# Redesigning a nanobody against human ELMO domain-containing protein 2

The target is the ELMO domain of human ELMO domain-containing protein 2.

Target sequence: QHEELLMKLWNLLMPTKKLNARISKQWAEIGFQGDDPKTDFRGMGILGLINLVYFSENYTSEAHQILSRSNHPKLGYSYAIVGINLTEMAYSLLKSEALKFHLYNLVPGIPTMEHFHQFYCYLVYEFDKFWFEEEPESIMYFNLYREKFHEKIKGLL

Starting nanobody, numbered sequentially rather than by an antibody scheme: QLQLVESGGGLVQAGGSMRLSCAASGFDGPAFVGWHRQAPGKQRELVAKIKKSTTSYDDSVKGRFTISRDNTKNTVYLQMNSLKVEDTAVYYCAALVNEDDRLEDYWGQGTQVTVSS

Every structure and outcome here is a computed prediction, with nothing measured in a lab.

## N to Y at position 98, L to I at 103

The first mutant changes N to Y at position 98 and L to I at 103, both in the binder's CDR3 loop, and is predicted to bind worse. Originally, N98 hydrogen-bonds to target Q33 and N85, while L103 rests against target I81, N85 and F142. The mutant cannot be placed reliably on the target, so contacts offer no explanation. The starting design remains the current lead.

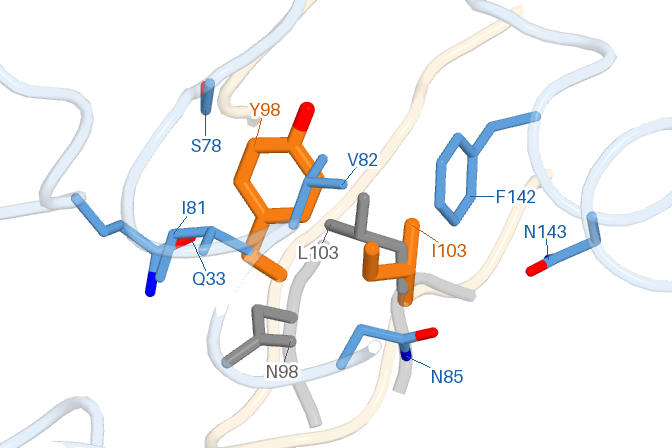
The substitutions at 98 and 103, with old side chains gray, new ones orange, and target residues including Q33, I81, N85 and F142 blue. Each close-up shows one of several predicted models, with close polar atoms joined by dashes; a bond that most other predictions lack is treated as absent in the text.

## K to N at position 52

Changing K to N at position 52, in CDR2, strengthens predicted binding. Both side chains touch target A28, so the benefit may come from removing a long, charged side chain or from adjustments nearby: binder F32 now reaches target S78, and binder S56 hydrogen-bonds to the backbone of target P73. This mutant becomes the current lead.

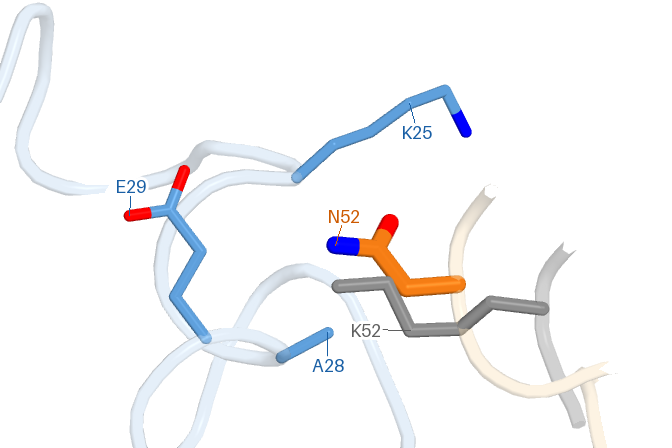
K to N at position 52, beside target K25, A28 and E29.

## D to V at position 101, E to V at 104

With D to V at position 101 and E to V at 104, both in CDR3, predicted binding is far weaker. V101 still touches target G43, M44 and E88, but cannot make aspartate's hydrogen bond to the M44 backbone. Residue 104 only grazes target N143 either way, and binder N98 loses its hydrogen bond to target N85. Lost polar contacts may contribute, though neither substitution can be blamed alone. Both are dropped.

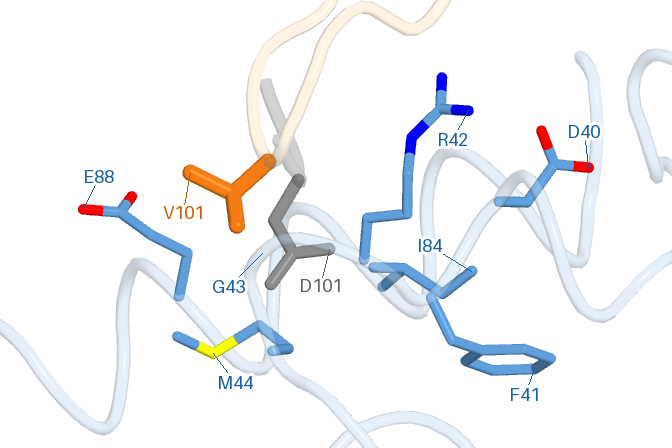
D to V at position 101, near target G43, M44, I84 and E88.

## S to Y at position 56, N to Y at 98

Pairing S to Y at position 56 in CDR2 with N to Y at 98 is predicted to stabilize the complex. Y56 trades a hydrogen bond to the target P73 backbone for packing against P73 and K74. Y98 spreads across target Q33, D40, R42 and I81 and hydrogen-bonds to the D40 backbone. Tyrosine plausibly suits these patches because it combines a broad ring with a polar tip. Both are kept, although Y98 also appeared in the first mutant: a poor combination does not condemn each of its parts.

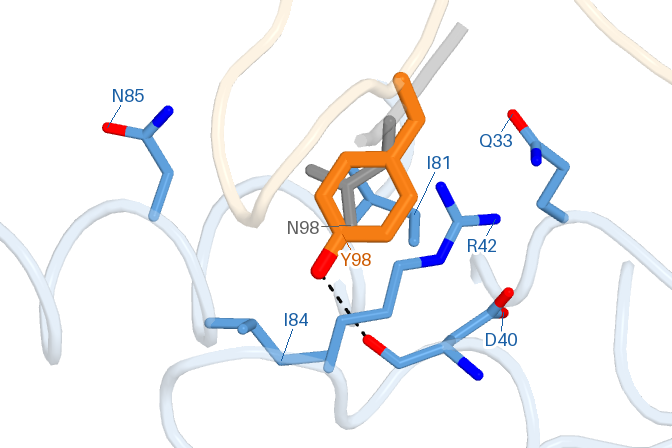
N to Y at position 98, among target Q33, D40, R42 and I81.

## F to Y at position 32, K to Q at 51, D to N at 101

This mutant combines F to Y at position 32 in CDR1, K to Q at 51 in CDR2 and D to N at 101, leaving predicted binding about the same. Residue 32 exchanges target Y77 for M140, and residue 51 moves its hydrogen bond from target S78 to the G76 backbone. N101, like aspartate, bonds to the target backbone around G43. The binder shifts and its H36 loses target S138 and M140, so gains and losses may cancel. The current lead stays.

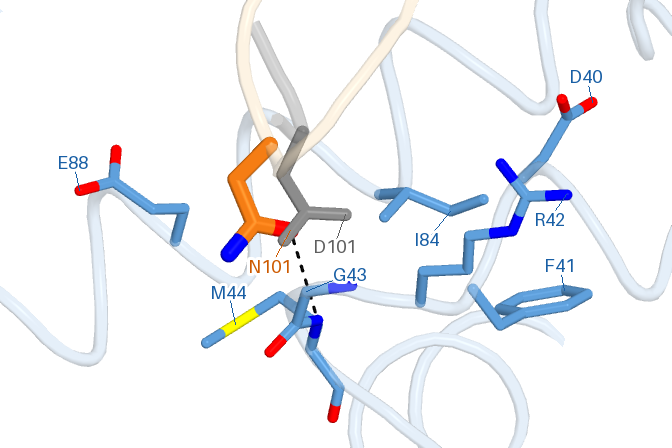
D to N at position 101, near target R42, G43, M44 and E88.

## F to Y at position 32, R to E at 102, L to D at 103

Together, F to Y at position 32, R to E at 102 and L to D at 103 are predicted to destabilize the complex. Y32 again swaps target Y77 for M140. Reversing the charge at 102 removes an unfavorable approach to target R146, but also a salt bridge with target E88. D103 forms its own salt bridge with R146 while giving up leucine's packing against target I81 and F142. The new polar contacts may not repay that hydrophobic loss, and the mutant is set aside.

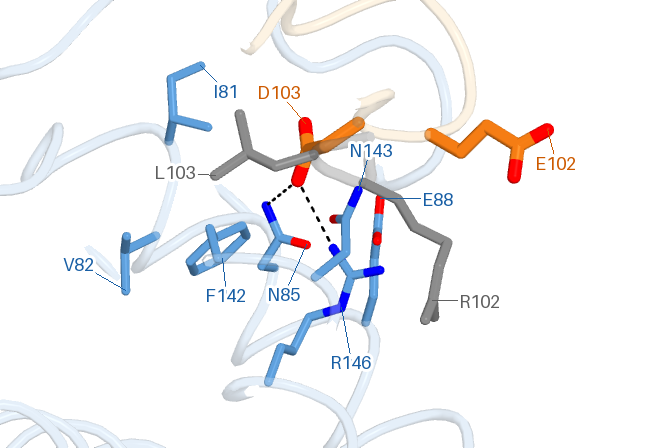
R to E at 102 and L to D at 103, with target I81, E88, F142 and R146.

## P to Y at position 30, T to R at 54

A mutant with P to Y at position 30 in CDR1 and T to R at 54 in CDR2 is predicted to bind slightly better. Proline touches target Q33, whereas the larger tyrosine also covers G34. R54 just reaches target N71, where threonine has no lasting contact. This modest extra coverage fits a small gain, and both substitutions carry forward.

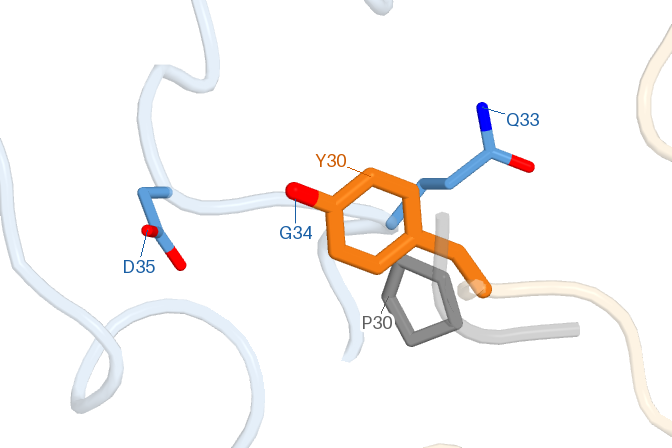
P to Y at position 30, beside target Q33, G34 and D35.

## Y to L at position 30, F to Y at 32, Y to F at 98

Substituting Y to L at position 30, F to Y at 32 and Y to F at 98 weakens predicted binding. L30 loses target G34 and only brushes Q33. F98 still packs against the target but, lacking a hydroxyl, loses the bond to the D40 backbone. These losses may outweigh the new hydrogen bonds from Y32 to target S78. None is kept.

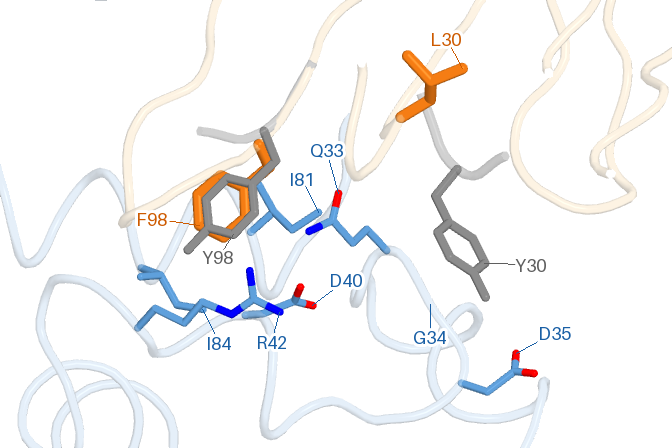
Y to L at 30 and Y to F at 98, with target Q33, G34, D40 and I81.

## D to Y at position 101, E to L at 104

After D to Y at position 101 and E to L at 104, predicted binding is essentially unchanged. Y101 gives up hydrogen bonds to the backbone of target R42, G43 and M44 but adds packing against N85 and E88, perhaps an even trade. L104 loses only a faint contact with target N143. The current lead stands, though neither acidic side chain appears essential.

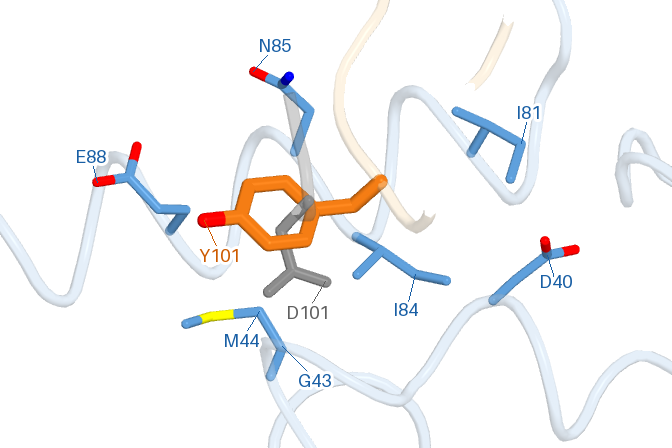
D to Y at position 101, among target G43, M44, I84, N85 and E88.

## L to D at position 96, R to T at 102

The CDR3 substitutions L to D at position 96 and R to T at 102 are predicted to destabilize the complex severely. In the current lead, L96 lies against target I139 and F142, and R102 pairs with target E88. No reliable arrangement emerges for the mutant, so its contacts are unknown. Placing a charge against a hydrophobic patch while removing a salt bridge is a plausible cause. Both are discarded.

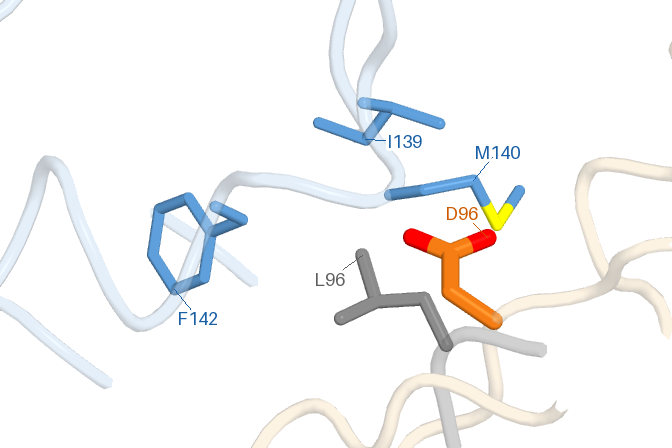
L to D at position 96, by target I139, M140 and F142.

## V to A at position 33, K to F at 51, T to I at 55

Carrying V to A at position 33 in CDR1, with K to F at 51 and T to I at 55 in CDR2, this mutant is predicted to bind worse. A33 loses a light touch on target M140, and residue 55 has no stable contact in either form. F51 covers target G76, Y77 and S78, where lysine only skims S78, but binder Y30 and L46 lose packing elsewhere. Local gains may therefore come at the wider interface's expense. The current lead is retained.

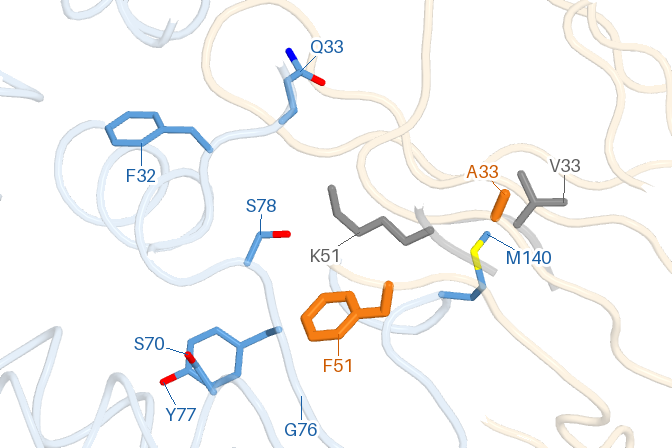
V to A at 33 and K to F at 51, with target G76, Y77, S78 and M140.

## A to L at position 31, K to Q at 51, V to H at 97

With A to L at position 31, K to Q at 51 and V to H at 97, one in each CDR, predicted binding is stronger. All three replace residues that make little or no contact. L31 packs against target Q33, S78 and I81, Q51 hydrogen-bonds to the target G76 backbone and touches I139, and H97 hydrogen-bonds to target Q33. Binder Y30 loses its packing, but the new contacts apparently more than compensate. All three enter the current lead.

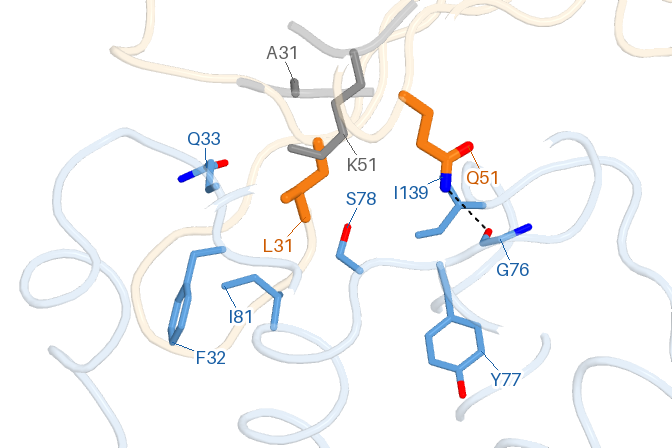
A to L at 31 and K to Q at 51, with target Q33, G76, S78, I81 and I139.

## G to D at position 29, D to G at 101, L to I at 103

Combining G to D at position 29 in CDR1, D to G at 101 and L to I at 103 is predicted to stabilize the complex slightly. D29 settles against target G34, where glycine only grazes Q33. G101 gives up a hydrogen bond to the target M44 backbone, while I103 keeps leucine's contacts with target I81, F142 and N143 and adds N85. Binder Y98 also regains its bond to target D40. The source of the gain is unclear, and all three carry forward.

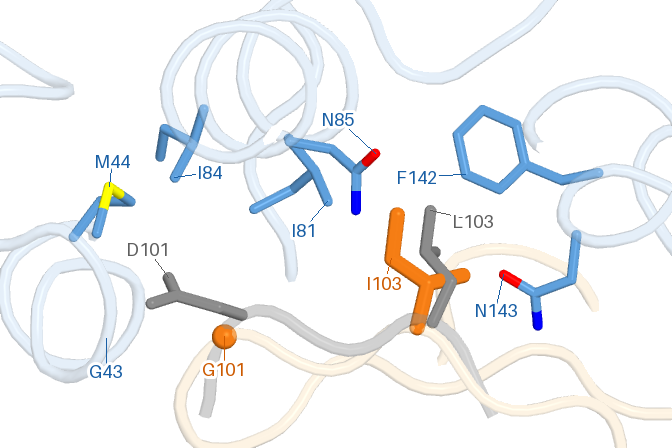
D to G at 101 and L to I at 103, with target G43, M44, I81, N85 and F142.

## H to R at position 97

Changing H to R at position 97 makes no appreciable difference to predicted binding. In the current lead, H97 now has only a marginal contact with target Q33, and arginine does no more, which may explain the indifference. Histidine stays.

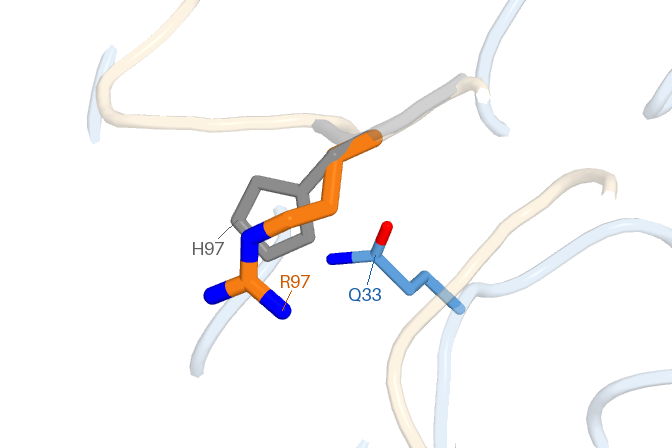
H to R at position 97, next to target Q33.

## N to W at position 52, A to R at 95, L to V at 96

Making N to W at position 52, A to R at 95 and L to V at 96 gives weaker predicted binding. W52 exchanges a hydrogen bond to target N71 for contacts with K25, A28, Q33 and G34, and neighboring binder Q51 loses its bond to target G76. Residue 95 still only brushes target M140, and V96 keeps leucine's partners, target I139 and M140. The lost CDR2 bonds or valine's shorter reach may matter, but the contacts do not settle it. The mutant is dropped.

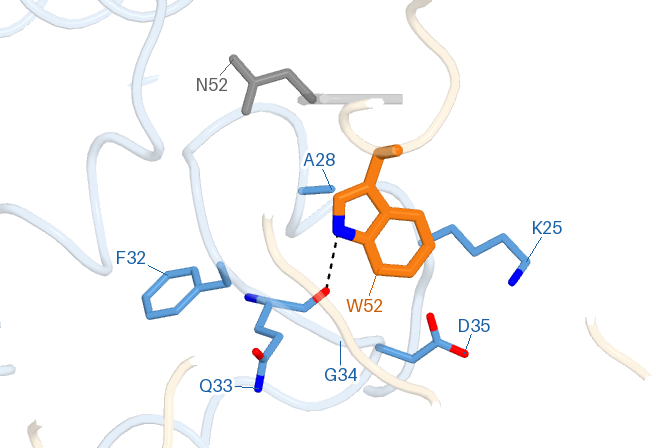
N to W at position 52, with the old binder laid onto the new pose, near target K25, A28, Q33 and G34.

## The best design

The best design is the mutant that introduces D29, G101 and I103, and it is predicted to bind far better than the start. It also inherits Y30, L31, Q51, N52, R54, Y56, H97 and Y98, and its interface is modelled with confidence.

Final sequence: QLQLVESGGGLVQAGGSMRLSCAASGFDDYLFVGWHRQAPGKQRELVAKIQNSRTYYDDSVKGRFTISRDNTKNTVYLQMNSLKVEDTAVYYCAALHYEDGRIEDYWGQGTQVTVSS

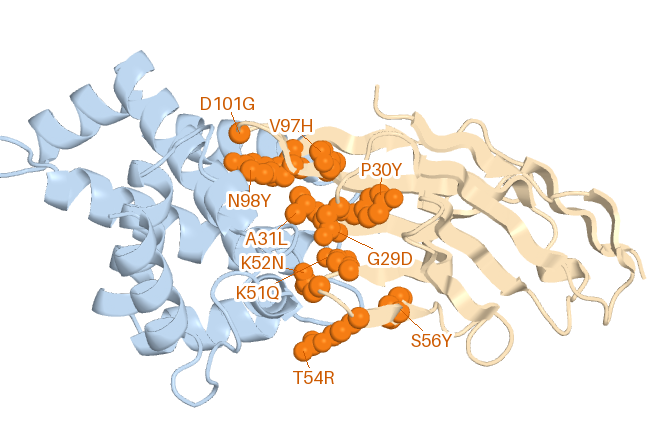
The final complex, with the target pale blue, the binder pale orange and side chains that differ from the start as orange spheres.

## What this target wants from a binder

The predictions favor hydrophobic cover for target I139 through F142 and nearby I81. Binder F32, A94, L96, I103 and W107 supply it, with L31 also reaching I81. At the edge, binder H36 and the L46 backbone hydrogen-bond to target S138 and E137, respectively.

Around this patch, they favor tyrosine at 98, which packs against target I81 and bonds to the D40 backbone, and tyrosine at 56, over target P73 and K74. Polar CDR2 side chains complete the interface: K49 and Q51 bond to the backbone of the target loop from P73 to G76, and N52 to target N71. Only N52 is isolated as a gain, since the other retained substitutions arrive in groups.

The predictions argue against acidic residues at 96 or 103, replacing R102, and bulky aromatics at 51 or 52, though each warning rests on combined substitutions. Tyrosine at 32 never appears in an improved mutant. Position 97 accepts histidine or arginine, and 101 accommodates aspartate, asparagine, tyrosine or glycine in the combinations tried, but paired valines at 101 and 104 are strongly disfavored.